Student: Which surface of the target does this nanobody cover?

Tutor: The target is a FAS1-like dehydratase domain-containing protein from Alkalihalophilus. The nanobody covers a helical patch and the neighbouring strands. All structures and outcomes here come from a prediction model, so real binding may differ.

Student: The target sequence is: MRINRSHNYTPFKIEQGKVREFARSLGLTNPIYYDQQAAIEKEYRGVVAPPTFATVIDYTNQRDIYQFFKELNLSPQHVLHGELEYEYVRDMFSGDTISAEVTLEREVVKQKKTFYYTKTIYHNQFGELVLIARSTIIDIKGGGHES

The starting binder, numbered sequentially rather than by an antibody scheme, is: QVQLVESGGGLVQPGGSLRLSCAASGSISRLSIMGWYRQAPGKQRELVAHIFYGGMALYADSVKGRFTISRDNAKNTVYLQMNSLKPEDTAVYYCNEMDLTEVNKGRIIFKEYESWGQGTQVTVSS

Modelled complex:
């Protein structure tokens, strides 16, 4: 069976234009999200990615999540997404490169379903923890071993 | 709880166009992401496009330049304009909505809530 399953995501470069576009879509007005000089005056290394920027990262990296499903021997057509939580630990800035590793922490079988509890840890280019995502993935075919 | 109702599917010749609509009912925040996925018989459900509340859009490579996603926040409705349709675009198209709610004041933690529509068939054939 599977033991210590993990997968490294493709690194994500945070571009200033993407941050600006995202901040505008949220209606944010603070110059630190838009103006490099304003951010530098606050001693930030770039414009600040707003706390929910994790959604931009995850939605851009969809190929990586499907690769992890394959490593768990899951068929996407038999998979439901349960809970997902983001915990923001440290600010992210334009110019940062974000690396991530998803780990299967726990597998529970209940009533023909297998619940996979995963944790994804995100680091910036300095090795600092910036974000933790916790999710539940549900395989409705009892672990996908039917064949 | 958000309910999603799709419309606009149908039969069209290659090279033609269709416009899909998805109306959402219920409370939707500025953190919401709406989008479209599709699934052909015997194939995996795949992303088509997402759009953030303020209009930032992300597209699958297979539809870039041909499809345009937009949203009208006053109507809580997302649209998919599909041009230059090809037989490989044939699928059931599903509307999706995801929203985030802050759940812990001591740390910045957001919980994701997701809703799906029942789907609308798009068929591209000569």

What does I109Y do? In CDR3, binder I109 lies against target E85 and E87.

Tutor: It comes out behind in the prediction, with no reliable pose. The ring may be too bulky between those glutamates, though no contacts confirm that.

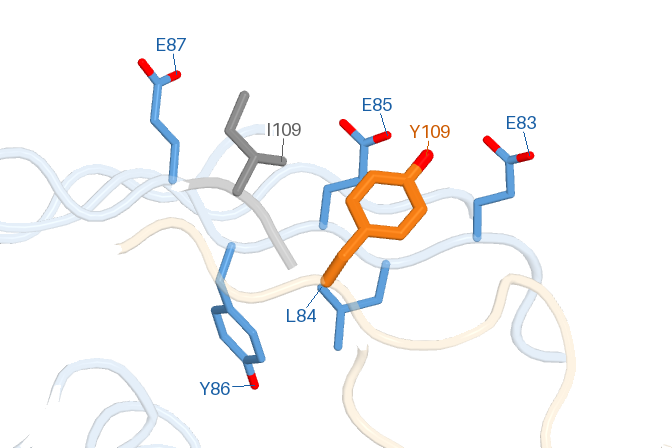
I109Y laid onto the earlier pose near target E83 to E87, with the old side chain gray, the new one orange and target residues blue. These views use one predicted model apiece and draw its polar contacts as dashes; the text counts only contacts that most of the models share.

Student: And I33W? This CDR1 isoleucine touches target T55 and Y59.

Tutor: Predicted affinity rises, and this becomes the working design. Tryptophan keeps both contacts, reaches target F22 and V56, and hydrogen bonds to T55. It probably fills this largely hydrophobic patch better.

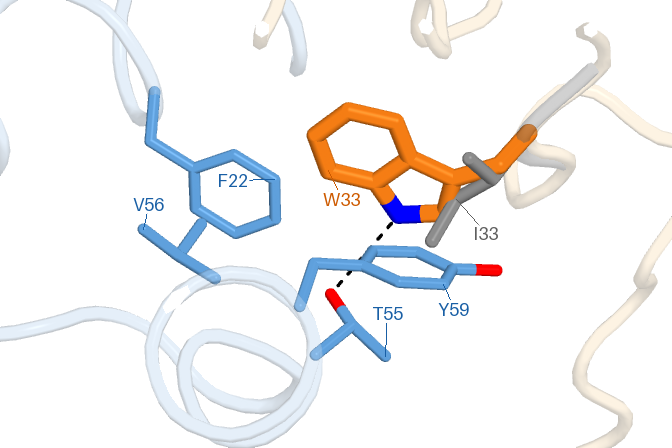
I33W with target F22, T55, V56 and Y59.

Student: What about W33I/G55L/E114Y? Binder W33 covers that patch, G55 in CDR2 grazes target S25, and E114 in CDR3 grazes H81.

Tutor: It is predicted to bind much more weakly. Leucine meets target R24 and S25 and tyrosine meets H81, but isoleucine gives up F22, V56 and the hydrogen bond. Losing tryptophan likely contributes, though the other edits may too.

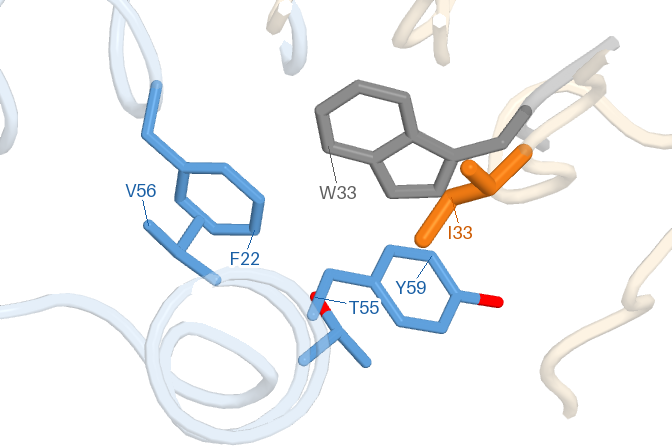
W33I with target F22, T55, V56 and Y59.

Student: M56R? In CDR2, this methionine rests on target K18, E21, F22 and V56.

Tutor: It falls far behind in the prediction, and no trustworthy pose emerges. Despite nearby E21, a positive charge may sit badly beside K18 and the hydrophobic residues.

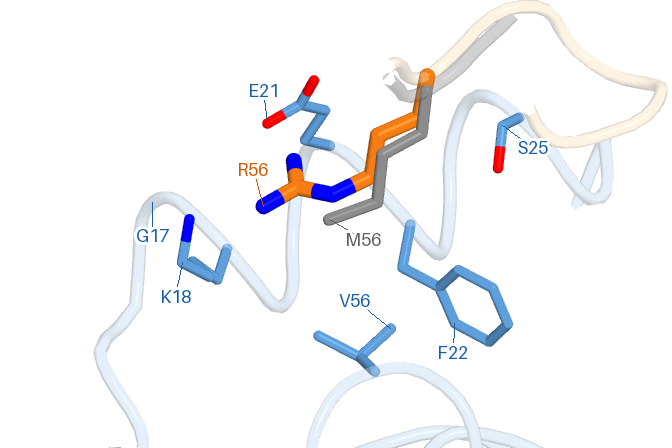
M56R laid onto the earlier pose near target K18, E21, F22 and V56.

Student: L58F, where the CDR2 leucine touches target V56?

Tutor: That is inferior by the score. The ring lies on target Y59 and T60 instead, and binder W33 loses target F22, suggesting that the bulk disturbs neighbouring packing.

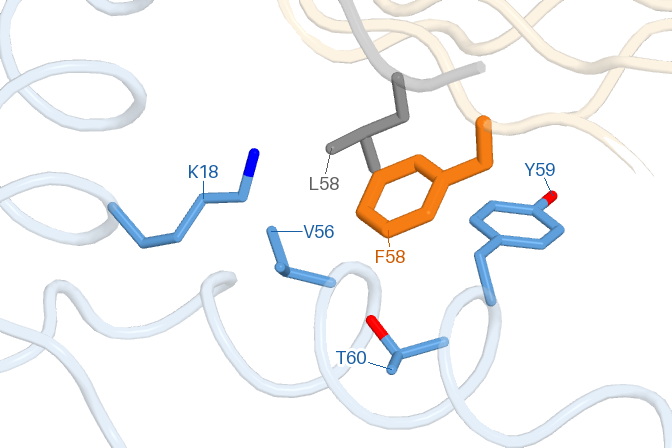
L58F with target K18, V56, Y59 and T60.

Student: How does H50M/G106N/R107K fare? H50 in CDR2 touches target Y59. In CDR3, G106 has no stable contact and R107 forms a salt bridge with target E87.

Tutor: It is predicted to bind far more tightly and becomes the working design. M50 still touches Y59, N106 stays free, and K107 keeps the bridge. Binder I108 gains target P51, and E112 gains Y86. Methionine may suit the aromatic ring better, but these modest changes hardly explain the gain, and no edit can be credited alone.

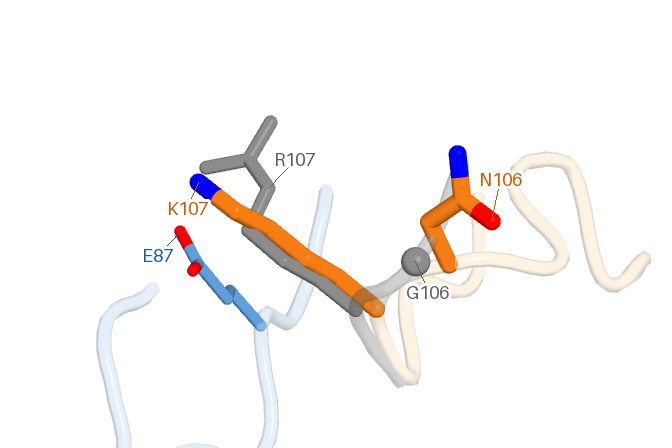
R107K and G106N with target E87.

Student: N96V/I108N/I109W, all in CDR3? N96 brushes target Y59, I108 touches P51 and Y88 and pairs with Y88's backbone, and I109 lies on E85 and E87.

Tutor: Predicted affinity falls. V96 has no lasting contact, N108 loses P51, and W109 hydrogen bonds to E87 but leaves E85. Binder K107's salt bridge disappears too. The new bond apparently cannot offset these losses.

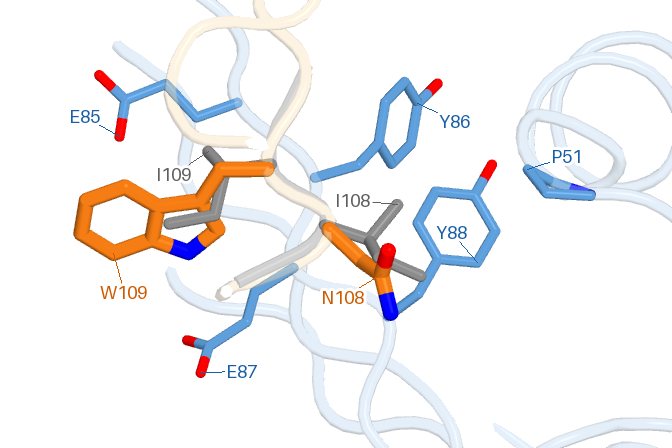
I108N and I109W with target P51 and E85 to Y88.

Student: What about I108G alone, removing the side chain that touches target P51 and Y88?

Tutor: It is predicted to bind worse. The backbone bond to Y88 survives, but the packing and binder K107's bridge go. Glycine probably costs both hydrophobic contact and stiffness.

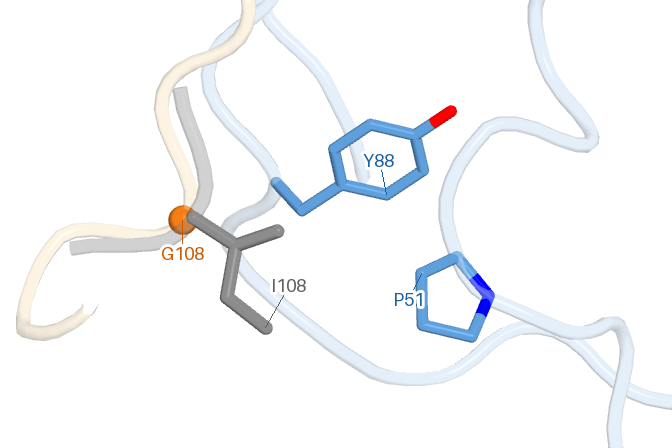
I108G with target P51 and Y88.

Student: F110L? This CDR3 ring touches target T52 and Y88, and its backbone bonds to Y86.

Tutor: The variant comes out behind in the prediction. Leucine pairs with target L84 instead, and binder I108 loses its backbone bond to Y88. Phenylalanine's fit seems to keep the strands aligned.

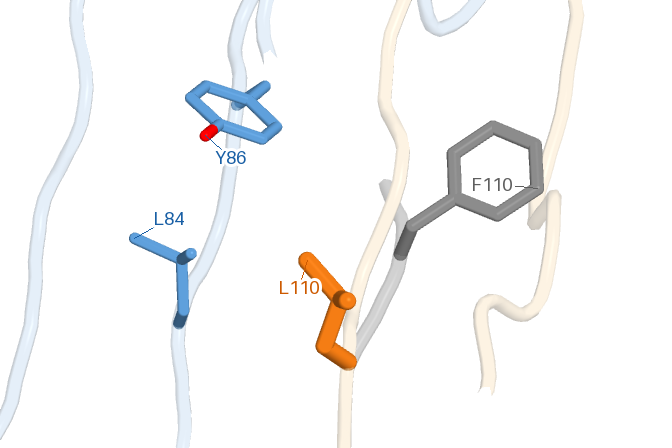
F110L with target L84 and Y86, the old binder laid onto the new pose.

Student: G54S/L100T/I108H? G54 in CDR2 skims target S25, L100 in CDR3 touches T52 and T55, and I108 touches P51 and Y88.

Tutor: Predicted affinity drops sharply, with no dependable pose. Making two hydrophobic contact residues polar is a plausible cause, but the edits cannot be separated.

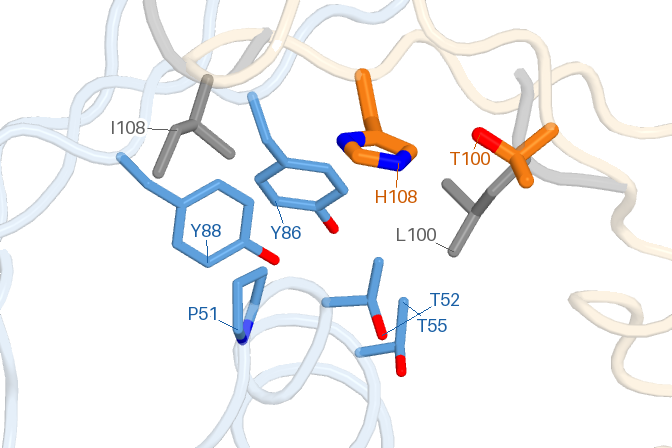
I108H and L100T laid onto the earlier pose near target P51, T52, T55 and Y88.

Student: F52Y/A57T/F110Y? In CDR2, binder F52 sits on target F22, S25 and L26, and A57 grazes E21. F110 touches target T52 and Y88.

Tutor: It is inferior by the score. Y52 loses F22, T57 adds a hydrogen bond to E21 involving backbone, and Y110 moves to L84. Leucine made the same move, so position 110 may need phenylalanine's particular shape.

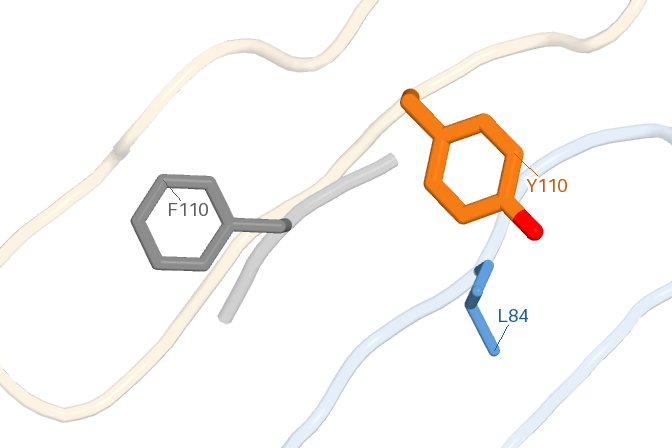
F110Y with target L84, the old binder laid onto the new pose.

Student: And F52Y by itself, at that site on target F22, S25 and L26?

Tutor: It is predicted to bind more weakly. Tyrosine keeps those contacts, while binder E112 loses its packing on target Y86. The cause is unclear, though the hydroxyl may be unwelcome on this mostly nonpolar spot.

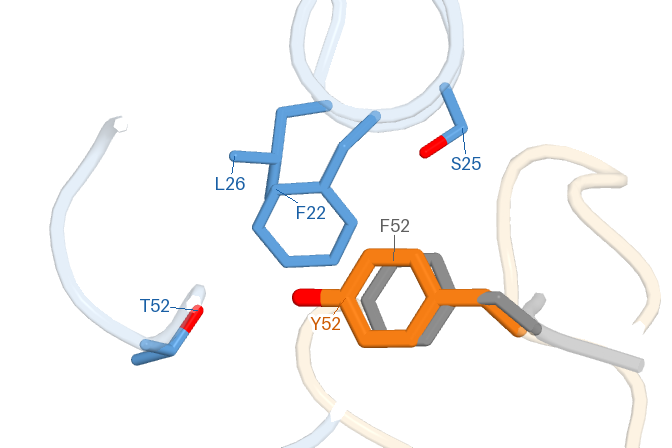
F52Y with target F22, S25, L26 and T52.

Student: F52M/L58D/K111R? Binder F52 is on that same spot, L58 touches target V56 and Y59, and K111 in CDR3 touches E85 and forms a salt bridge with E83.

Tutor: It is predicted to bind far worse, and the pose moves. M52 keeps its contacts, D58 bridges to target K18 and hydrogen bonds to T60, and R111 keeps E83 but leaves E85. The new polar bonds may be poor substitutes for leucine's packing, though any of the edits could contribute.

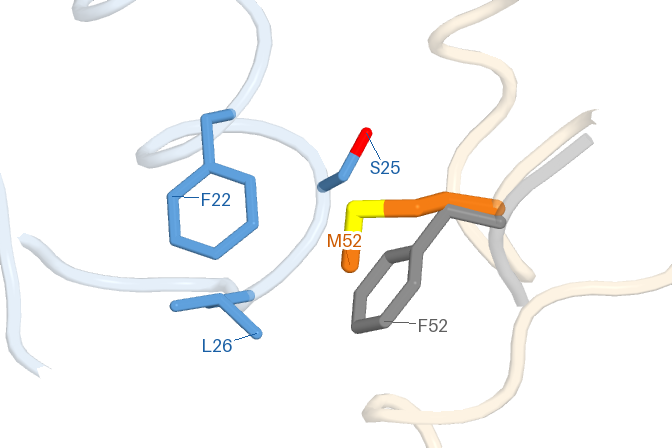
F52M with target F22, S25 and L26.

Student: F52S/L100I/E112G? Binder F52 covers target F22, S25 and L26, and L100 touches T52 and T55. E112 in CDR3 pairs with L84's backbone, touches L84 and Y86, and hydrogen bonds to Y86.

Tutor: Predicted affinity falls, and the binder repositions. S52 only hydrogen bonds to S25, I100 hardly reaches T52, and G112 pairs with target G82. Lost packing at all three sites probably matters.

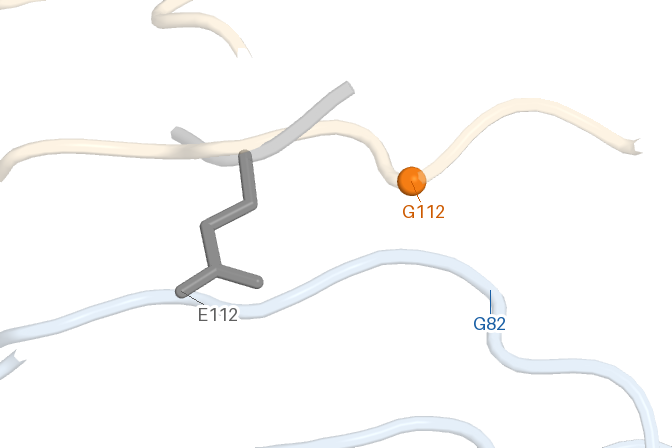
E112G with target G82, the old binder laid onto the new pose.

Student: A57D/L58F/N96V? Binder A57 is just within reach of target E21, L58 touches V56 and Y59, and N96 brushes Y59.

Tutor: It is far inferior by the score. D57 and V96 make no stable contact, while F58 again lies on Y59 and T60 and binder W33 again loses F22. Repulsion between aspartate and E21 might add to that disturbance.

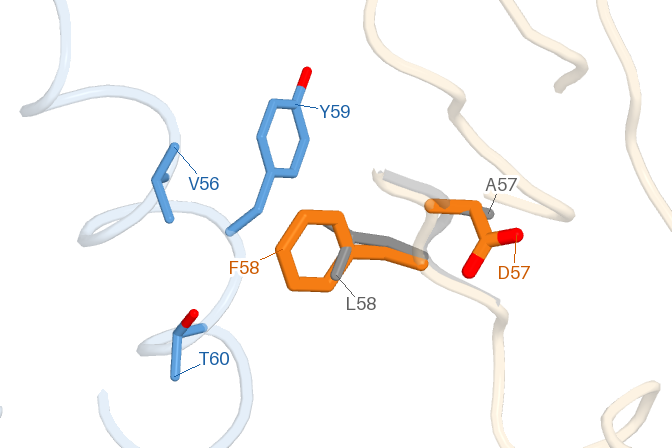
L58F and A57D with target V56, Y59 and T60, the old binder laid onto the new pose.

Student: E114Q, where the glutamate only grazes target H81?

Tutor: Predicted binding is essentially unchanged, so the working design stays. Glutamine has no consistent contact, suggesting that this peripheral charge matters little.

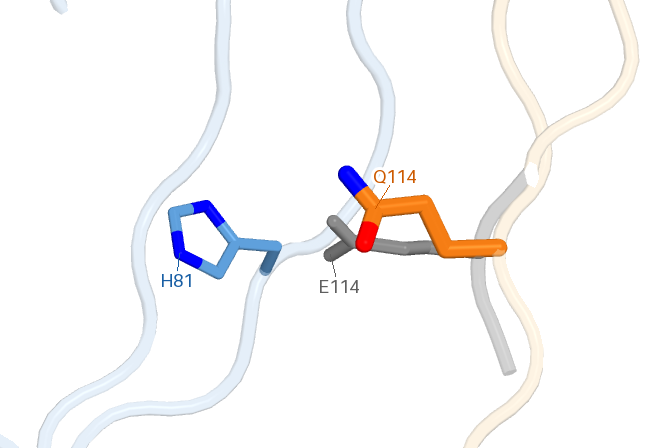
E114Q with target H81.

Student: E112D, shortening the residue that holds target L84 and Y86?

Tutor: It comes out behind in the prediction. Aspartate pairs with target G82, as glycine did, and binder K107 switches from E87 to E85. CDR3 slips along the strand, so glutamate's length probably matters beyond its charge.

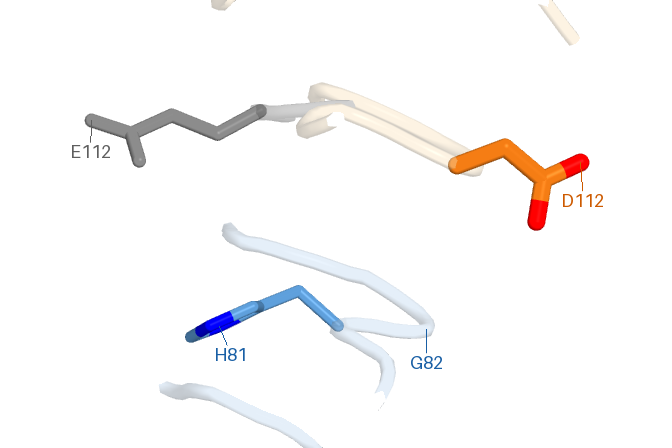
E112D with target H81 and G82, the old binder laid onto the new pose.

Student: Which design is best overall?

Tutor: The one carrying I33W/H50M/G106N/R107K. It has a confident modelled interface and is predicted to bind far better than the start: QVQLVESGGGLVQPGGSLRLSCAASGSISRLSWMGWYRQAPGKQRELVAMIFYGGMALYADSVKGRFTISRDNAKNTVYLQMNSLKPEDTAVYYCNEMDLTEVNKNKIIFKEYESWGQGTQVTVSS

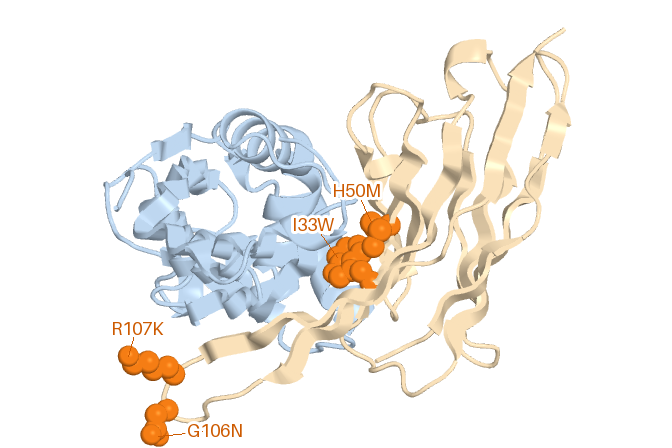
The final complex, with the target pale blue, the binder pale orange and side chains that differ from the start as orange spheres.

Student: So what does this target want from a binder?

Tutor: On the helical patch, the predictions favor well-fitted hydrophobic side chains. Tryptophan at binder position 33 spans target F22, T55, V56 and Y59, supported by phenylalanine at 52, methionine at 56 and leucine at 58. M50 and L100 also pack here, though neither is edited alone.

Along the strand, they favor backbone pairing of binder I108, F110 and E112 with target Y88, Y86 and L84, with side chains that preserve that alignment. Compact I109 lies over target E85 and E87, while binder K107 and K111 offer positive charges to E87 and E83.

They disfavor arginine at binder position 56, rings at 58 or 109, an added hydroxyl at 52, and smaller side chains at 108, 110 or 112. Variants that gain polar bonds while giving up packing tend to fall behind in the prediction.